Q: What surface does this nanobody cover on its target, a gammaproteobacterial (S)-ureidoglycine aminohydrolase cupin domain-containing protein?
The target sequence: MEYIELLSVDGVSTFKKQKIASKIHEPLGDYSEPFQVRQLFFREFDEHRVFDWHCAPRAQFIFYLAGEVKITTSSGEQHTFRAGDILLAKDLCGKGHVSETLTPGRAVIAVLDHNPADGRQ
The starting nanobody: QVQLQESGGGLVQPGGSLRLSCAASGSTSSITQMGWYRQVPGKERELVATINDDGLTYFADSARGRFTISRGNAKNTVYLQMNNLKPEDTAVYYCWSLTYLYYPIKTWGQGTQVTVSS

In silico complex, binder last:
């Protein structure tokens, strides 16, 4: 299962393609090892909202269910997230990113219980 | 609402030091990040330093090595220690905070003048 990691590299938010490893193989399917989640949010968002430069508040998965969200980094990289896309936001320092809702939509946000994973895991 | 009050600005000679303080009041429980921007007249505000609620810090290149940032968690206060000040550090310094309960909201202080001159 693929996802996009947004992390701070020398204070610059950067996108990385990542893959969740399957570790547990059972008749119902292949599973990752479990993630510990501190909080879960269900979010509905309106179109054309711009959230100016900010960092992720904590390491969190965002599962996009509907709509389109564009994220821009300080290096000028952009990524548009759509239904079925997964973001791990962990750019916890630096200039951060800009988020823009291009359409109305829905997402689930899972705040991880683990400490920041910026190379200190 | 969050309100920010800066203090500690003033006039200092080159090579001197100043410590800026910023106290947050109001609805502070959802502040996730605080920091400092500065503005020279006629230029855009520029990021100087940030600190998040886990103590992770960032410094702009112009500040790295000379400035430090710290946070008094119990008081919702952030400090900017500025050492080895140079004339080019002359600016209005703005405290800012990021409140992120459900979405990011930035709040700005009114600014404090730092002047470095002989």
């Amino acid at each position: 299962m693929e996802y996009i990691e947004l992390l701070s590299v020398d204070g610059v938010s950067t996108f990385k393609k990542q893959k969740i490893a399957s570790k547990i193989h059972e008749p119902l399917g292949d599973y990752s090892e479990p993630f510990q989640v501190r909080q879960l949010f269900f979010r509905e968002f309106d179109e054309h909202r711009v959230f100016d430069w900010h960092c992720a508040p904590r390491a969190q998965f965002i599962f996009y269910l509907a709509g389109e969200v564009k994220i821009t980094t300080s290096s000028g990289e952009q990524h548009t997230f759509r239904a079925g896309d997964i973001l791990l936001a962990k750019d916890l320092c630096g200039k951060g990113h800009v988020s823009e809702t291009l359409t109305p939509g829905r997402a689930v946000i899972a705040v991880l219980d683990h400490n920041p994973a910026d190379g200190r895991q | 609402q969050v309100q920010l009050q800066e203090s500690g600005g003033g006039l200092v000679q080159p090579g001197g030091s100043l410590r800026l303080s910023c106290a947050a009041s109001g609805s502070t429980s959802s502040i996730t990040q605080m920091g400092w921007y500065r503005q020279v007249p006629g230029k855009e505000r520029e990021l100087v330093a940030t600190i998040n609620d886990d103590g992770l810090t960032y410094f702009a290149d112009s500040a790295r090595g000379r400035f430090t940032i710290s946070r008094g968690n119990a008081k919702n206060t952030v400090y900017l220690q500025m050492n080895n000040l140079k004339p080019e550090d002359t600016a209005v310094y703005y405290c800012w905070s990021l409140t992120y309960l459900y979405y990011p909201i930035k709040t700005w202080g009114q600014g404090t003048q730092v002047t470095v001159s002989s």

A: A patch made mostly of loops. Binder CDR3 lies against target F51, H54 and P57, while CDR2 covers the target's L92 to G94. Binder D53 and K106 form salt bridges with target R58 and D52, respectively. Numbering runs sequentially along each chain, not by an antibody scheme. All structures and binding outcomes here are computed rather than measured.

Q: Each candidate edits the parent, the best binder so far. How does Y100->R/Y102->G in CDR3 fare?

A: It is inferior by the score, with no reliable pose. In the parent, Y100 rests on target H54 and P57, and Y102 on target F41. Losing two aromatic rings plausibly costs packing, though their effects can't be separated.

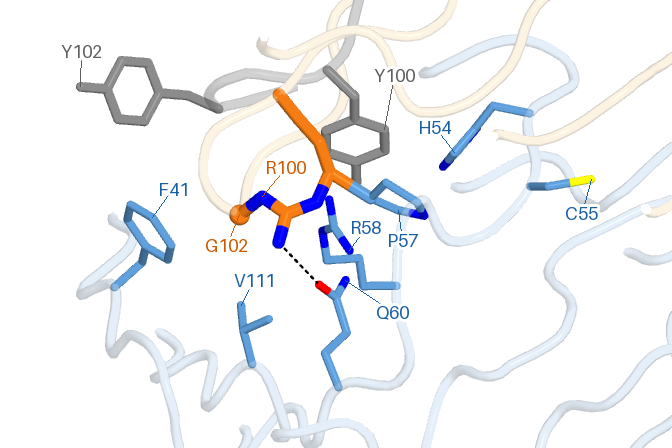
Y100->R/Y102->G near target F41, H54 and P57, with old side chains gray, new ones orange and target residues blue. These views use one predicted model apiece and draw its polar contacts as dashes; the description keeps to bonds found in a majority of the models.

Q: What about T50->S in CDR2?

A: This candidate is superior by the score and becomes the parent. Threonine grazes target G94, and serine lightly touches both C93 and G94. Dropping a methyl group may let that target loop settle closer. The gain comes even though binder K106 loses its salt bridge to target D52.

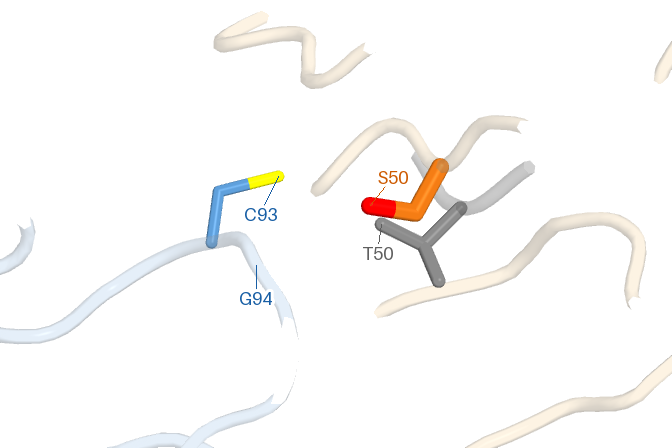
T50->S beside target C93 and G94.

Q: And D53->S/P104->A, in CDR2 and CDR3?

A: By the score it is far inferior, and its placement is uncertain. Binder D53 has no lasting contact in this parent, but P104 nestles against target F51 and H54. Proline stiffens a loop and stacks well on aromatic rings, so its loss is a plausible, unisolated cause.

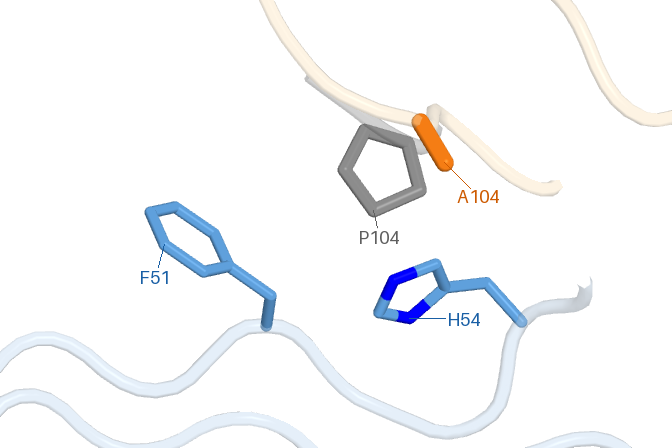
P104->A beside target F51 and H54.

Q: What does Y102->Q do alone?

A: It is far inferior by the score, leaving no dependable pose. Contacts don't explain this, since binder Y102 no longer touches the target consistently in the parent. Its ring may instead help CDR3 hold its shape.

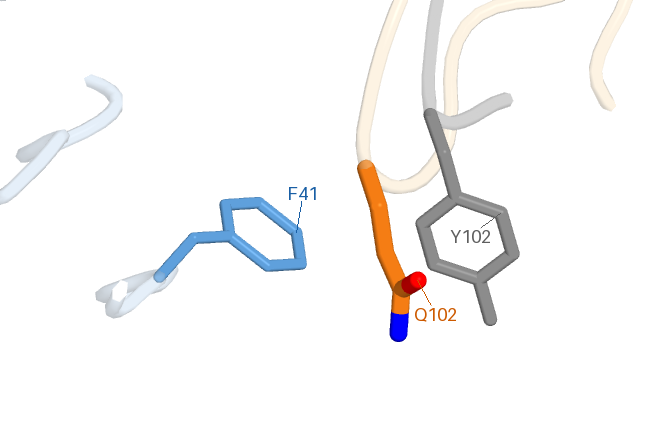
Y102->Q near target F41.

Q: How about I51->V/Y100->F, in CDR2 and CDR3?

A: The score is about level, so the parent stays. Phenylalanine packs against target H54 and P57 as tyrosine does. Valine gives up isoleucine's faint touch on target C93, and binder Y58 loses contact with target D10, at no evident net cost.

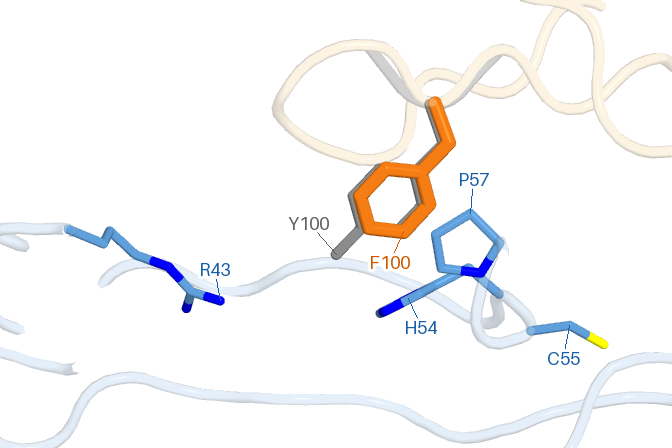
Y100->F near target H54 and P57.

Q: And Y100->F/L101->R?

A: This pair is on a par with the parent. The ring still meets target H54 and P57. Neither leucine nor arginine at binder position 101 engages the target steadily, which may be why the added charge is tolerated.

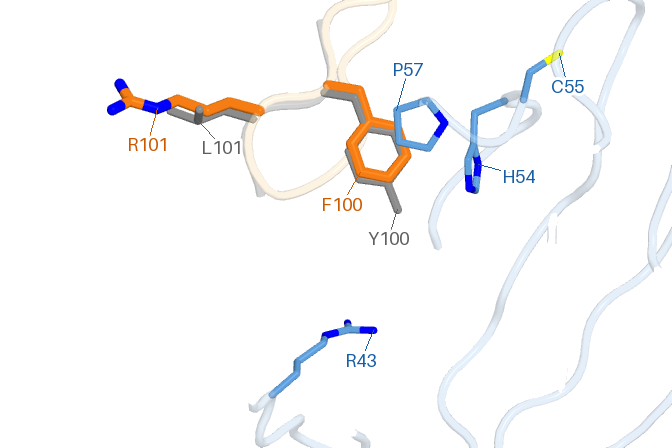
Y100->F/L101->R with target R43, H54 and P57.

Q: What comes of Q33->M/Y102->D, in CDR1 and CDR3?

A: A far inferior score, with no trustworthy pose. The parent's Q33 brushes target C55 and L92 to G94, and methionine lacks its hydrogen-bonding amide. However, replacing binder Y102 is already damaging alone, so methionine can't be judged.

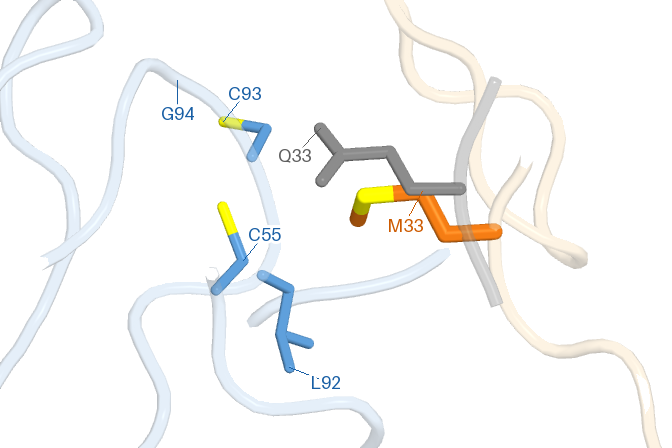
Q33->M among target C55, L92, C93 and G94.

Q: How does L56->D/P104->L do, in CDR2 and CDR3?

A: The score marks it far inferior, and no clear pose emerges. Binder L56 lies on target L92 and C93, a nonpolar spot likely to suit aspartate poorly. The proline against target F51 and H54 goes too, so either edit could be responsible.

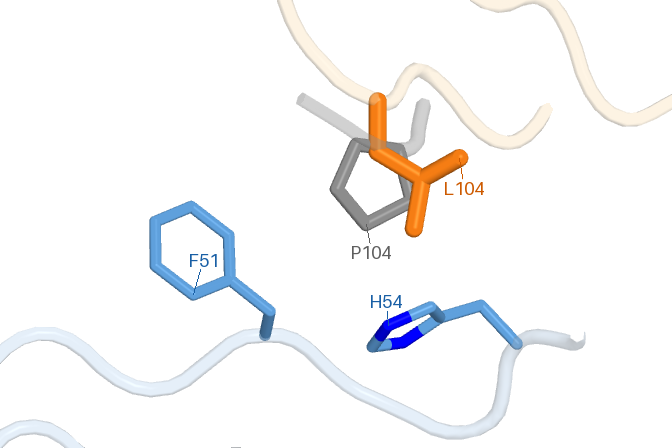
P104->L laid onto the earlier design's pose, beside target F51 and H54.

Q: What about Y100->F by itself?

A: It roughly ties the parent and is not kept. Both rings sit on target H54 and P57, suggesting that the hydroxyl adds little.

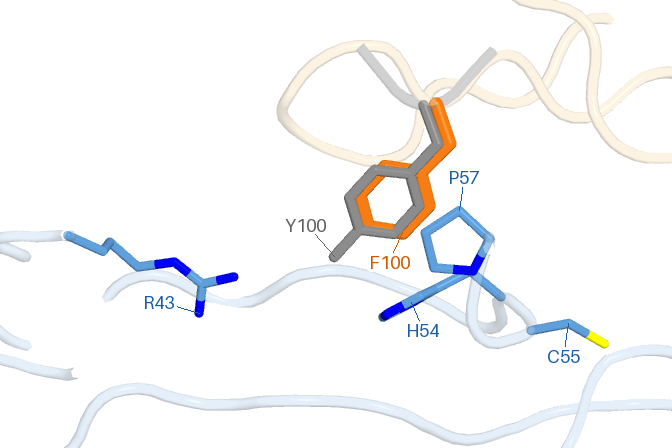
Y100->F with target H54, C55 and P57.

Q: And I51->V by itself?

A: The score hardly moves, and the parent stays. The shorter side chain loses a marginal contact with target C93, which apparently matters little.

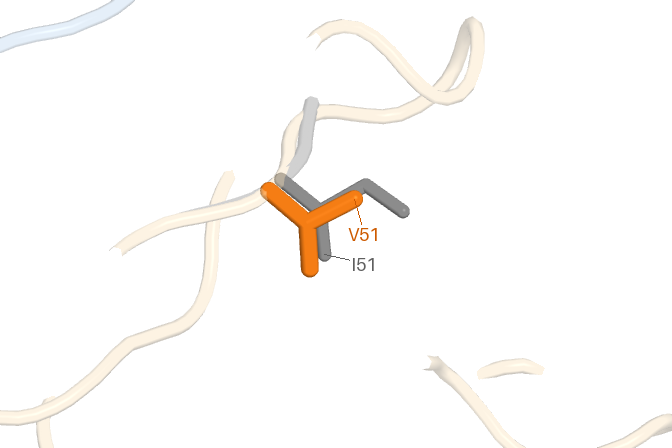
I51->V, with no target residue close enough to be drawn.

Q: Where does T32->P/K106->R land, in CDR1 and CDR3?

A: Far inferior by the score, without a settled pose. In the parent, T32 skims target P57, while K106 leans on target W53 and hydrogen-bonds to its backbone. Proline may distort CDR1, or the bulkier arginine may fit badly.

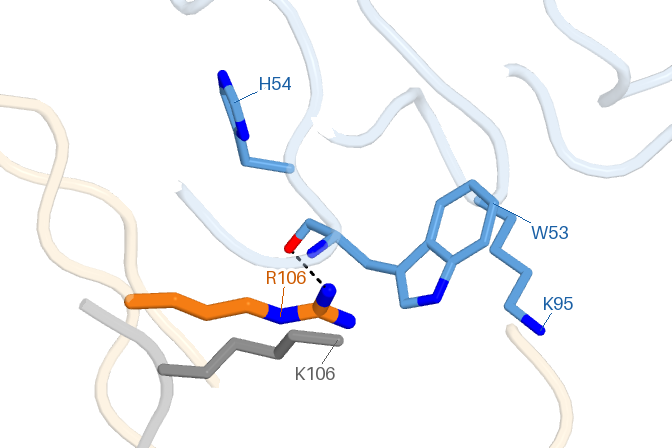
K106->R near target W53, H54 and K95.

Q: What of N52->L/P104->V, in CDR2 and CDR3?

A: It scores as far inferior and cannot be placed with confidence. Binder N52 hydrogen-bonds to the backbone of target L92, which a leucine side chain cannot do. Valine also replaces the proline on target F51 and H54, so the cause is unresolved.

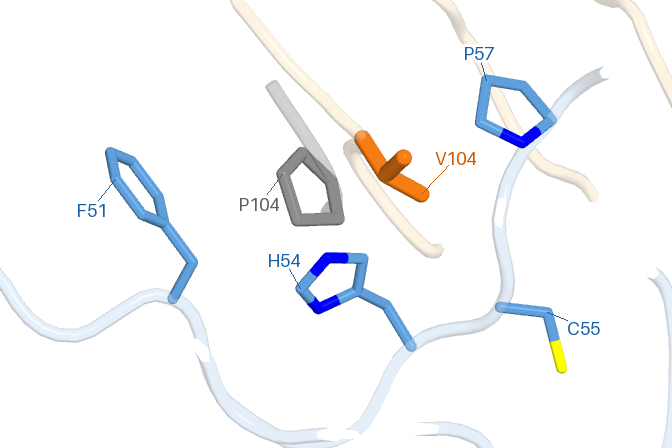
P104->V near target F51, H54 and P57.

Q: How does G55->T/K106->N fare, in CDR2 and CDR3?

A: Superior by the score, it becomes the parent. Asparagine keeps the hydrogen bond to target W53's backbone without lysine's packing, so a short neutral amide seems sufficient. Binder position 55 has no stable contact before or after.

Elsewhere, binder Q33 gains a hydrogen bond to target G94's backbone, and binder N52 packs against target C93. Binder L56 loses target L92, and binder Y58 loses target D10. Neither edit can take sole credit.

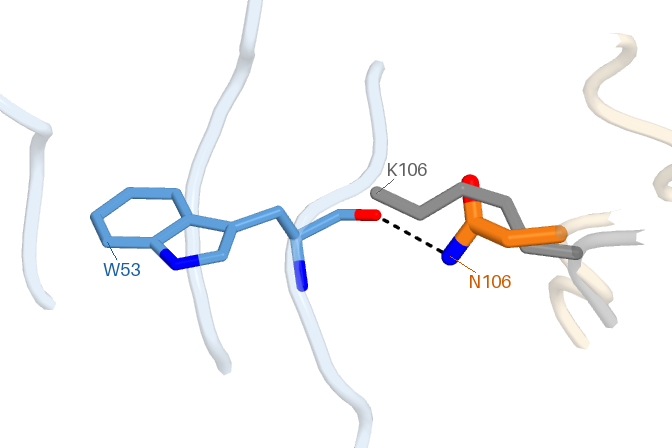
K106->N beside target W53.

Q: And S50->H/Y58->P, around CDR2?

A: That candidate is far inferior by the score. Histidine presses on target C93 and hydrogen-bonds to G94's backbone, but proline loses tyrosine's packing on target G11 and G94. The pose shifts: binder Q33 trades target C93 and G94 for C55 and L92, binder N52 leaves target C93, and binder F59 meets target G11. The new contacts apparently fail to make up for those lost.

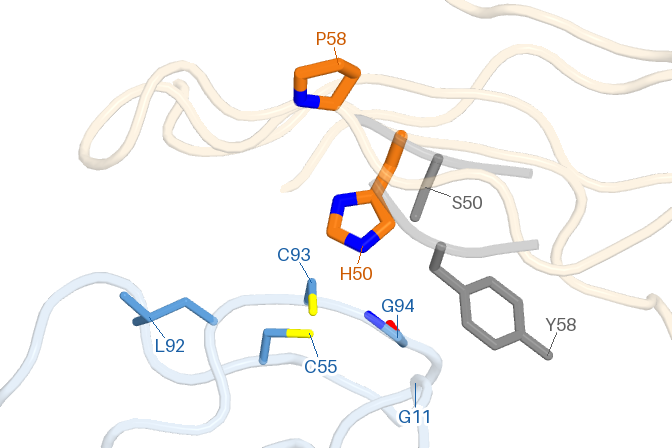
S50->H/Y58->P near target G11, C93 and G94.

Q: What happens with Y58->H/P104->I?

A: The result is far inferior by the score, with the pose unresolved. Binder Y58 covers target G11 and G94, where glycines leave backbone open to a broad ring, and the smaller histidine may cover less. Yet the proline on target F51 and H54 is also gone, clouding the cause.

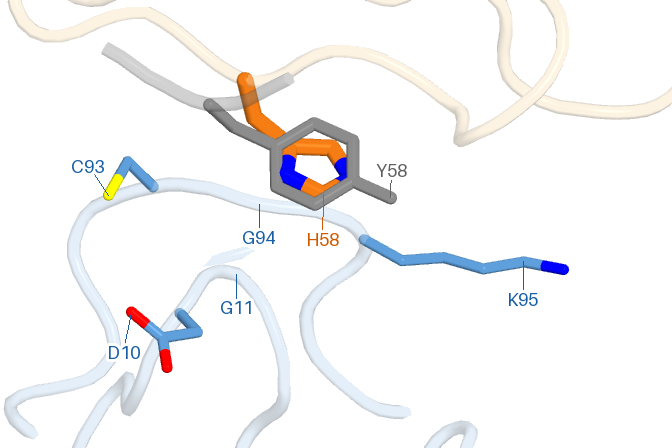
Y58->H near target G11, G94 and K95.

Q: What about I51->L/L101->R?

A: The pair is superior by the score and is carried forward. Leucine only grazes target C93, as isoleucine does, and position 101 still makes no steady contact. Binder L56 regains its packing on target L92, perhaps through a small CDR2 adjustment, but the edited residues' own contacts don't explain the gain.

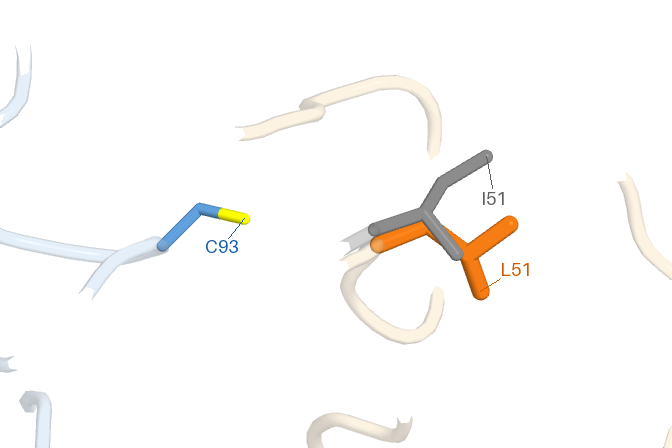
I51->L near target C93.

Q: And D54->E in CDR2?

A: It scores about the same, so the parent stands. Aspartate has no regular target contact, and the longer glutamate just reaches target H114, apparently too lightly to matter.

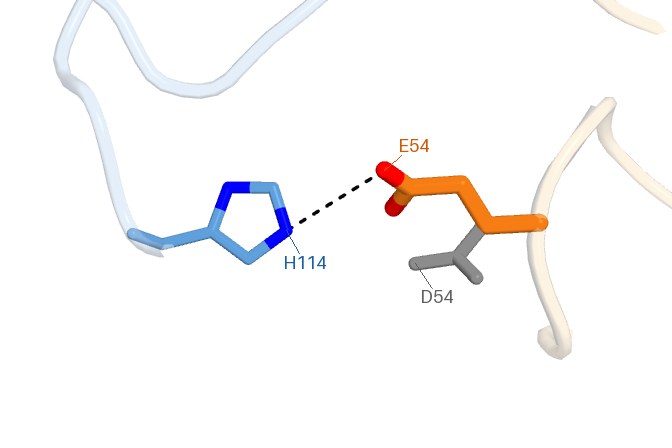
D54->E near target H114.

Q: Which design is best overall?

A: The one carrying T50->S/I51->L/G55->T/L101->R/K106->N. It is far superior to the start by the score, and its interface is predicted with confidence.
Its sequence: QVQLQESGGGLVQPGGSLRLSCAASGSTSSITQMGWYRQVPGKERELVASLNDDTLTYFADSARGRFTISRGNAKNTVYLQMNNLKPEDTAVYYCWSLTYRYYPINTWGQGTQVTVSS

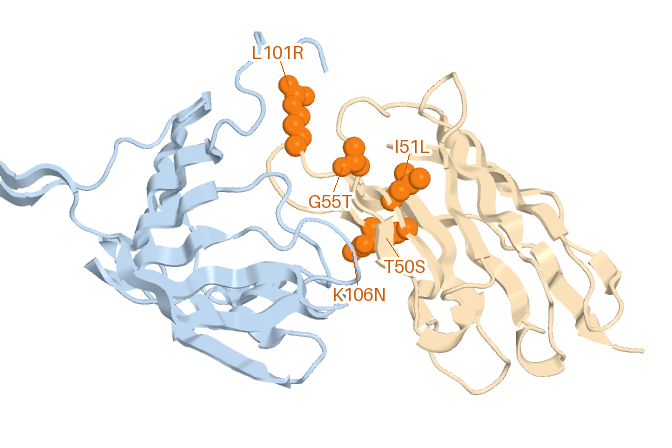
The final complex, with the target pale blue, the binder pale orange and side chains that differ from the start as orange spheres.

Q: What does this target want from a binder?

A: The predictions favor rings against target F51, H54 and P57: tyrosine or phenylalanine at binder position 100, with binder Y103 and P104, and nonpolar L98 alongside. Along the target's L92 to K95, they favor a small serine at binder position 50, packing from binder L47 and L56, and the broad ring of binder Y58.

In the best model, amides at binder positions 33, 52 and 106 hydrogen-bond to the backbone of target G94, L92 and W53, respectively, and binder D53 pairs with target R58. Several of these roles rest on modelled contacts rather than isolated edits.

The predictions argue against replacing binder Y102 with a small or polar residue, even though it lacks a steady contact. They also caution against losing binder P104 or Y58: every candidate that replaces either is far inferior, though always alongside a second edit.